The target was the YafQ family addiction module toxin from Helicobacter pylori.

Target sequence: MLEIELKKKFTKDLKKHILNQKIELEVFDLVVENLRNQIPLDKRFKDHALSGTHKGCRECHIKPDVLLVYRVKDNVLTLVRLGSHSELF

Starting nanobody, numbered sequentially along the chain: EVQLQASGGGLVQAGGSLRLSCAASRSSSIIYVMGWYRQAPGKQRELVASIDIDGDAKYPDSVKGRFAISRDNAENTVYLQMNSLKPEDTAVYYCNTVDLQGREFWGQGTQVTVSS

A model of the two together, with the target as the first chain:
């Protein structure tokens, strides 16, 4: 199971979505659990690599309009951002 | 599934300081809120401080300005800095965590005794 690192912007993003009730926390926990255990995500999450300013990161869709930006390196899962495409890009 | 280990209690003179720490075992779940509670003999357990994942802290008026909570998300550890201690702060101090699913986990407690 990977070690986990939470970026400051991610913790702010997560808190915002919890307060606004815009995220299904059970689905979010499942995705993070799978990522920590390096289990391939179900196809519906559309997991893929990013380029440009987020090169080295990946994104997946917790739901169609809520994206998780993350990175896996050196046995660490880093959660970078959480939010809509317009909020993050 | 989260196990909590609290430490740092003890005997201190009034006006003194103590620092409590509480480490949570590794878990697949993200810990959203960490907190400290206390219970003196004959009294109900009361909140002393809580801190969320973003670092926002809450305190009751009885300790505000004297106590400071902090957390280290990398180590899943919460701290309570207690300054200007008074005999009425004497209690067993418990740490707790609340995960994203709302599940609560509690430590065994550590005694803090403030002598006059």
């Amino acid at each position: 199971m990977l070690e986990i690192e939470l970026k400051k912007k991610f913790t702010k993003d997560l808190k915002k979505h919890i307060l606004n009730q815009k995220i299904e926390l059970e689905v979010f926990d499942l995705v993070v659990e799978n990522l920590r255990n390096q289990i391939p995500l179900d196809k519906r999450f559309k997991d893929h690599a990013l380029s440009g300013t987020h090169k080295g990161c990946r994104e997946c869709h917790i739901k169609p309009d809520v994206l998780l930006v993350y990175r896996v390196k050196d046995n660490v899962l880093t959660l970078v951002r959480l939010g809509s495409h317009s909020e993050l890009f | 599934e989260v196990q909590l280990q609290a430490s740092g209690g003890g005997l201190v003179q009034a006006g003194g300081s103590l620092r409590l720490s509480c480490a949570a075992s590794r878990s697949s779940s993200i810990i959203y809120v960490m907190g400290w509670y206390r219970q003196a003999p004959g009294k109900q357990r009361e909140l002393v401080a809580s801190i969320d994942i973003d670092g926002d802290a809450k305190y009751p008026d009885s300790v505000k300005g004297r106590f400071a909570i902090s957390r280290d998300n990398a180590e899943n550890t919460v701290y309570l800095q207690m300054n200007s201690l008074k005999p009425e702060d004497t209690a067993v101090y418990y740490c707790n965590t609340v995960d994203l699913q709302g599940r609560e986990f509690w430590g065994q407690g550590t005694q803090v005794t403030v002598s006059s």

Every structure and effect on binding described here was predicted by computation, not measured.

The first mutant combined Arg26 to Asn, Ile30 to Phe and Asp54 to Asn. In the binder's CDR1, Arg26 lay near the target's like-charged Arg36 and Ile30 rested against target Phe28; in CDR2, Asp54 hydrogen-bonded to target Thr11 and touched Lys12 and Lys15. The predicted loss was large. No reliable binding mode emerged, perhaps because of added bulk at position 30 or lost negative charge beside the lysines, though the mutations could not be separated.

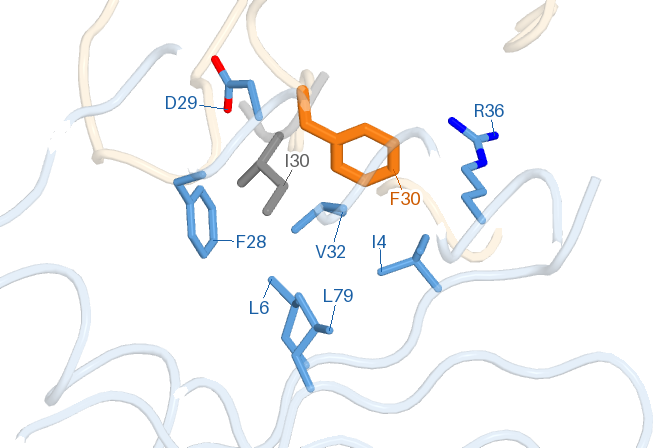
Ile30 to Phe, with the old side chain gray, the new one orange and target residues blue, including Ile4, Leu6, Phe28 and Val32. Here and below, any dashes link polar atoms that lie close in one sampled model; the text counts only contacts that most of the models share.

Ile30 to Gln alone changed the binder residue facing target Phe28. This ranked far worse than the baseline, still the starting design. The nanobody could not be placed with confidence, suggesting that a polar amide was a poor partner for the aromatic ring.

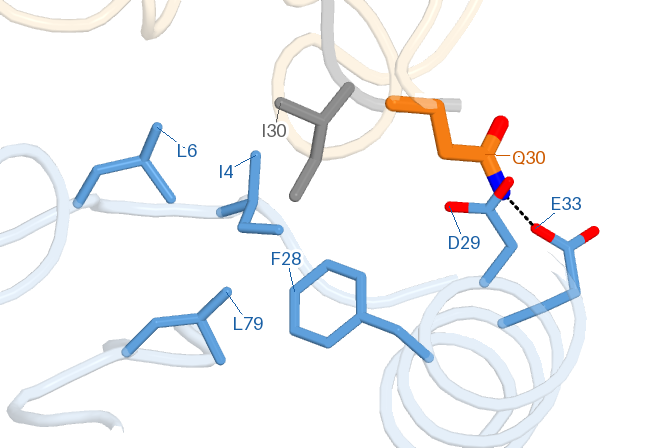
Ile30 to Gln, among target Ile4, Leu6, Phe28 and Leu79.

In CDR2, Asp52 to Tyr replaced a residue that formed a salt bridge with target Lys15. The predicted effect was positive, and the mutant became the baseline. Tyr52 lay against Lys15, as did binder Tyr32, while binder Asp54 gained a salt bridge to that lysine and traded its hydrogen bond to target Thr11 for packing. The ring probably covered the lysine's hydrocarbon stem while nearby acids satisfied its charge.

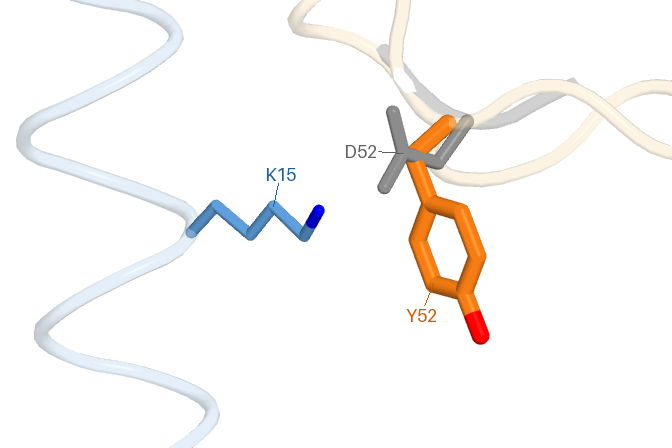
Asp52 to Tyr, beside target Lys15.

Next came Arg26 to Thr, Ile30 to Thr and Leu100 to Ile. Arg26 now formed a salt bridge with target Glu3 while staying near Arg36, Ile30 touched target Phe28, and Leu100 in CDR3 met target Leu14, Leu25, Phe28 and Asp29. The combination was expected to hurt badly. It gave no dependable complex; a smaller, more polar residue at position 30 was one possible cause.

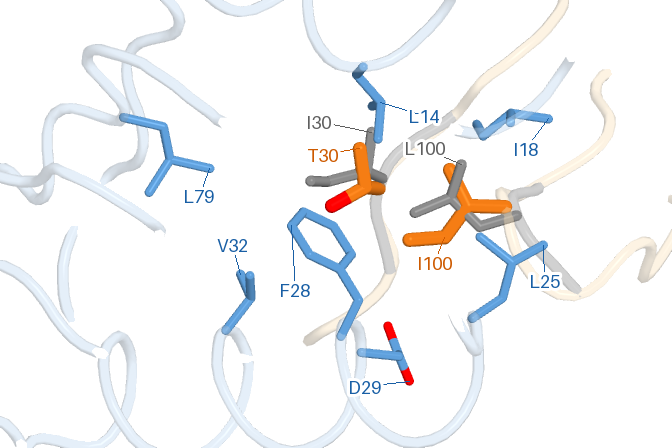
Leu100 to Ile and Ile30 to Thr, with target Leu14, Leu25, Phe28 and Val32.

Leu100 to His altered the binder's contact with the target's helical residues Leu14, Leu25, Phe28 and Asp29. A large predicted loss followed. His100 kept Phe28 and hydrogen-bonded to Asp29 but left both leucines, and binder Gln101 lost contact with target Glu26 and the Leu25 backbone. The new hydrogen bond apparently could not repay the lost hydrophobic packing.

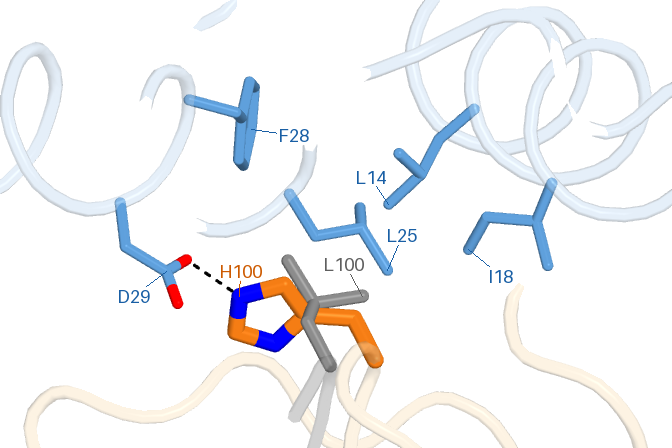
Leu100 to His, facing target Leu14, Leu25, Phe28 and Asp29.

Arg26 to Ser removed the binder side chain that paired with target Glu3 and sat near Arg36. The mutant ranked worse. Ser26 made no persistent contact, and binder Gln101 again lost target Glu26 and its hydrogen bond to the Leu25 backbone. In this background, the salt bridge may have been worth more than relief from repulsion.

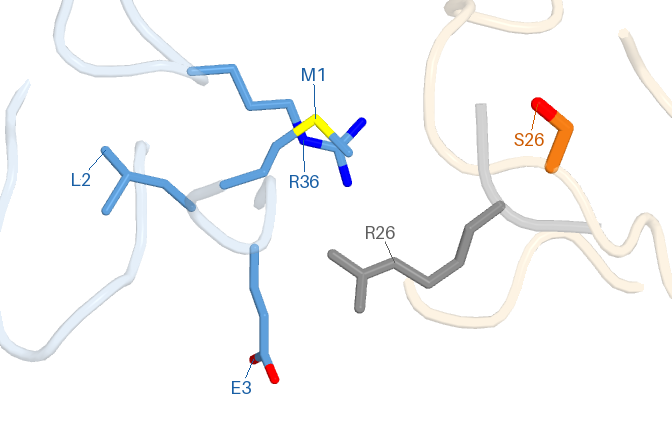
Arg26 to Ser, near target Glu3 and Arg36.

Tyr32 to Arg changed a CDR1 residue lying against target Lys15 and Ile18. The predicted effect was negative. Arg32 found no stable partner, and binder Gln101 lost its hydrogen bond to the target's Leu25 backbone. A positive charge was probably ill suited to a surface formed by a lysine and an isoleucine.

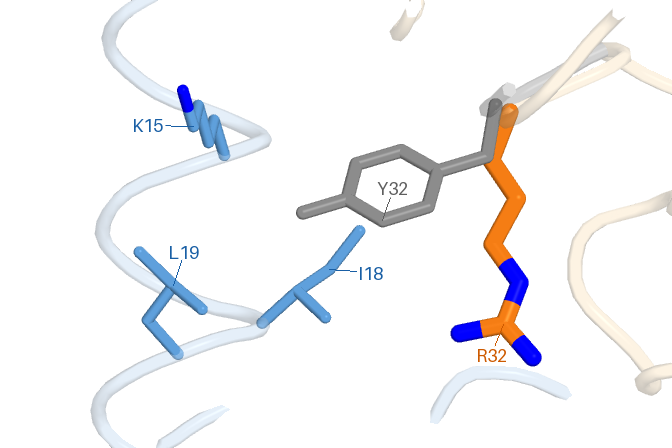
Tyr32 to Arg, with target Lys15, Ile18 and Leu19.

In CDR3, Gln101 to Leu replaced a residue that touched target Glu26 and hydrogen-bonded to Asp29 and the backbone of Leu25. This brought a predicted gain and was carried forward with Tyr52. Leu101 packed against the same target residues, although binder Leu100 left Asp29. In CDR1, Ser28 reached target Glu33, Ser29 hydrogen-bonded to target Asp29 and Ile30 met target Val32. Nonpolar packing and a closer fit of CDR1 seemed to outweigh the glutamine's hydrogen bonds.

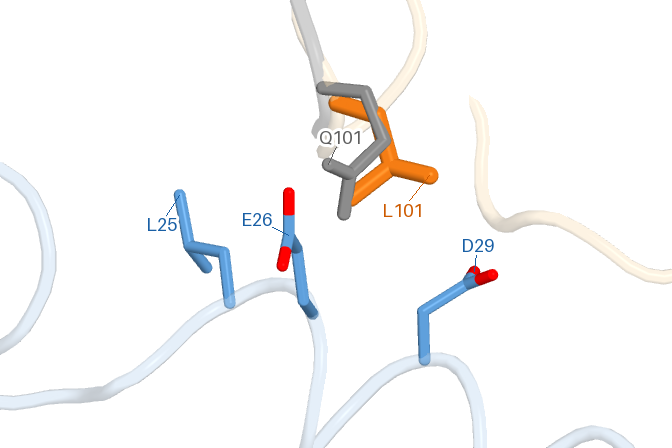
Gln101 to Leu, alongside target Leu25, Glu26 and Asp29.

Leu100 to Ile was then made alone, where the binder's leucine touched target Leu14, Leu25 and Phe28. The predicted effect was about neutral, and the baseline stayed. Ile100 retained only Phe28, while binder Ser28 lost target Glu33 and binder Ile30 lost target Val32. The thinner contacts did not explain the unchanged ranking, but the contrast with histidine suggested that aliphatic character mattered more than exact shape.

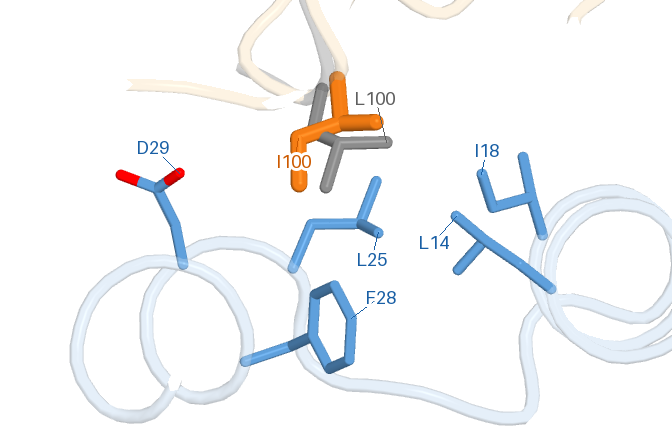
Leu100 to Ile, with target Leu14, Leu25 and Phe28.

Another mutant joined Arg26 to Asn, Val33 to Ile and Leu100 to Ile. In this baseline Arg26 lay near target Arg36 without its Glu3 salt bridge, Val33 had no lasting target contact, and Leu100 touched target Leu14, Leu25 and Phe28. The set was expected to help, and all three mutations entered the baseline. Neither Asn26 nor Ile33 engaged the target, while Ile100 met Phe28 and Asp29. Binder Ser27, Ser28 and Ile30 lost contacts with target Arg36, Glu33 and Val32, respectively. Removing an arginine that now offered only repulsion may have contributed, but the contacts did not clearly explain the gain, and no single mutation could be credited.

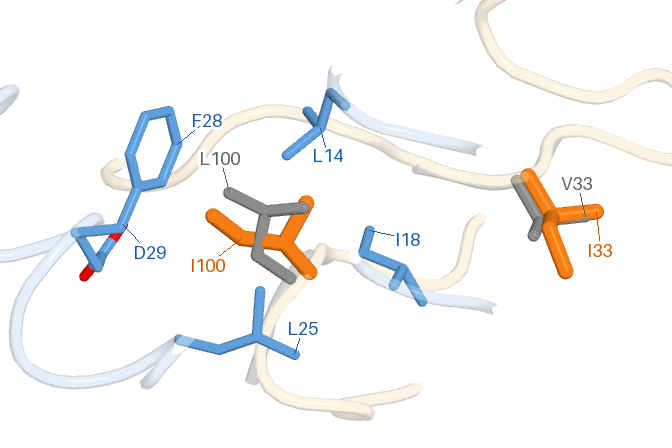
Leu100 to Ile and Val33 to Ile, with target Leu14, Leu25, Phe28 and Asp29.

Tyr32 to Gly deleted the binder ring that covered target Lys15 and Ile18. It ranked far worse. Gly32 did not engage the target; binder Ile30 exchanged target Ile4 for Leu14, and binder Ile100 lost target Asp29. Glycine likely left the helix uncovered and may also have loosened CDR1.

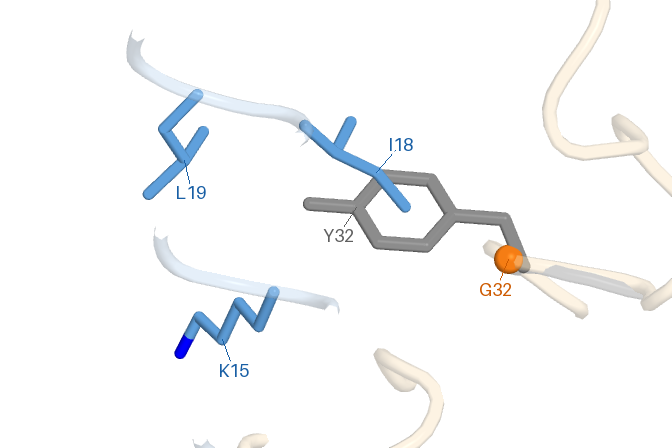
Tyr32 to Gly, opposite target Lys15, Ile18 and Leu19.

Tyr32 to Leu, Lys58 to Ile and Leu101 to Ala were made together. Tyr32 touched target Lys15 and Ile18, Lys58 in CDR2 had no regular target partner, and Leu101 spanned target Leu25, Glu26 and Asp29. The predicted effect was strongly negative. Leu32 kept only Ile18, Ile58 stayed out of contact and Ala101 merely grazed Asp29. Binder Ile100 gained target Leu14 and Leu25, but binder Ile30 and framework Asn73 lost target Ile4 and Leu6, respectively. Reduced coverage at positions 32 and 101 was a plausible cause.

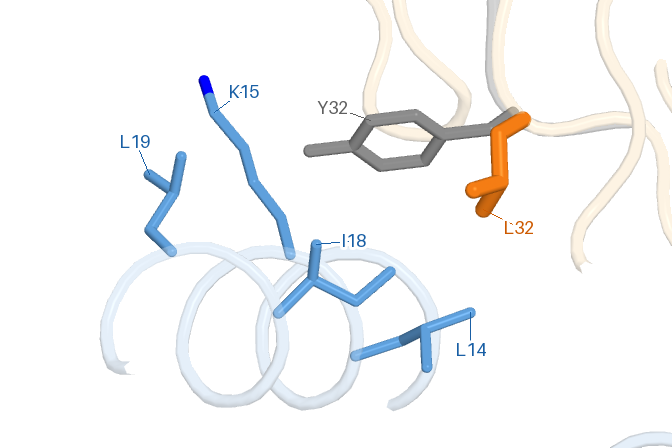
Tyr32 to Leu, near target Leu14, Lys15, Ile18 and Leu19.

The next mutant carried Ile30 to Trp, Tyr32 to Ile and Asp56 to Glu. Ile30 sat among target Ile4, Leu6 and Phe28, Tyr32 met target Lys15 and Ile18, and Asp56 in CDR2 formed a salt bridge with that lysine. The result was a large predicted loss. Trp30 additionally reached target Val32 and Leu79, and Glu56 kept the salt bridge, but Ile32 lost Lys15. In CDR3, Ile100 swapped target Asp29 for Leu25, and Leu101 lost both. The bulky tryptophan may have displaced CDR3, although the missing tyrosine could also have been responsible.

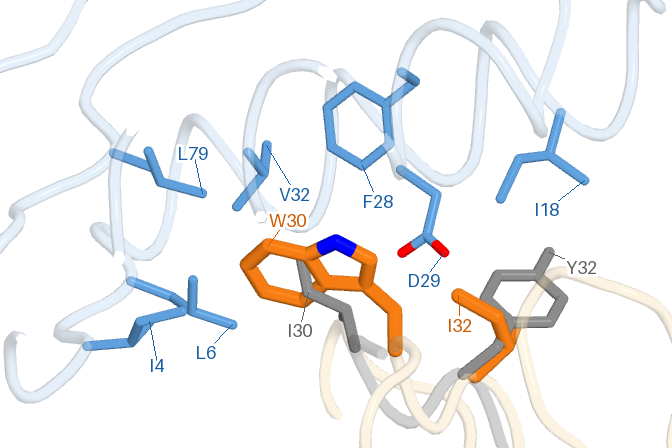
Ile30 to Trp and Tyr32 to Ile, with target Ile4, Leu6, Ile18, Phe28, Val32 and Leu79.

Ile30 to Gly was combined with Ile53 to Glu and Asp54 to Glu. Ile30 touched target Ile4, Leu6 and Phe28, Ile53 in CDR2 touched target Leu6 and Thr11, and Asp54 lay against target Thr11 and Lys12 while pairing with Lys15. This ranked far worse. The modelled complex was too uncertain to assign contacts, plausibly because both isoleucines around target Leu6 were gone.

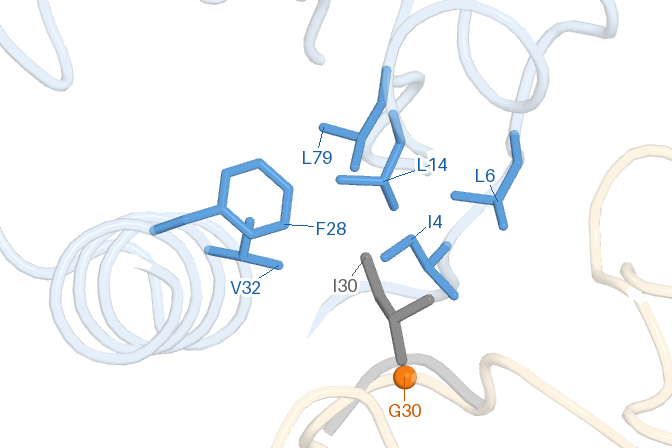
Ile30 to Gly, laid onto the baseline's pose, among target Ile4, Leu6, Leu14 and Phe28.

Asp54 to Lys reversed the charge of the binder residue next to target Thr11, Lys12 and Lys15. It was expected to hurt severely. No trustworthy arrangement of the two proteins was found, most likely because the salt bridge had given way to repulsion from a lysine-rich stretch.

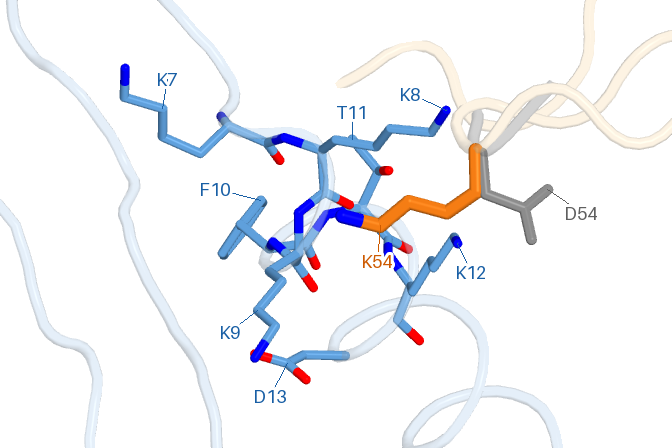
Asp54 to Lys, overlaid on the baseline's pose, near target Lys7, Lys8, Lys9, Thr11 and Lys12.

Ser28 to Arg lengthened a CDR1 residue that only brushed target Asp29. The ranking was essentially unchanged, and the mutation was not kept. Arg28 made only marginal contact with target Asp29 and Glu33, so it was probably too peripheral to profit from their opposite charge.

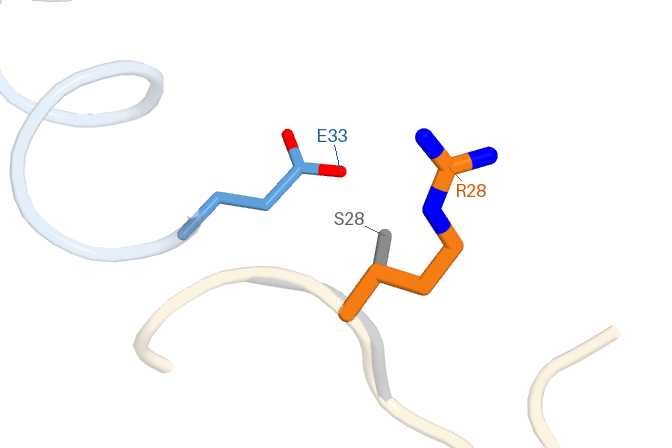
Ser28 to Arg, near target Glu33.

The best design overall carried Arg26 to Asn, Val33 to Ile, Asp52 to Tyr, Leu100 to Ile and Gln101 to Leu. It ranked far better than the start, and its interface was predicted with confidence.

Final sequence: EVQLQASGGGLVQAGGSLRLSCAASNSSSIIYIMGWYRQAPGKQRELVASIYIDGDAKYPDSVKGRFAISRDNAENTVYLQMNSLKPEDTAVYYCNTVDILGREFWGQGTQVTVSS

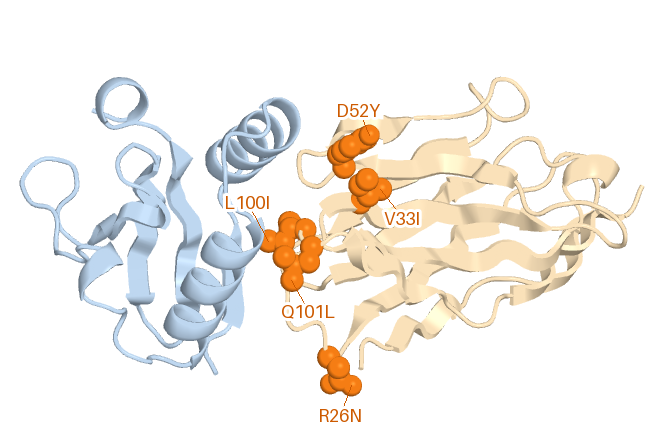
The final complex, with the target pale blue, the binder pale orange and side chains that differ from the start as orange spheres.

Against this target, the predictions favored medium-sized aliphatic side chains at the heart of the interface: binder Ile30 against target Ile4, Leu6 and Phe28, binder Ile53 against target Leu6 and Thr11, Ile or Leu at binder position 100 against target Phe28, and binder Leu101 along target Leu25, Glu26 and Asp29. Around target Lys15, they favored the binder's aromatic Tyr32 and Tyr52 together with its acidic Asp54 and Asp56, although Ile53 and Asp56 were never varied alone. Binder position 28 tolerated arginine, and the value of Arg26 seemed to depend on whether it reached target Glu3. The changes to avoid in the binder, by these predictions, were polar residues at 30 or 100, loss of the ring at 32 and positive charge at 54. Large aromatics or glycine at 30 and alanine at 101 also looked unfavorable, but were seen only alongside other mutations.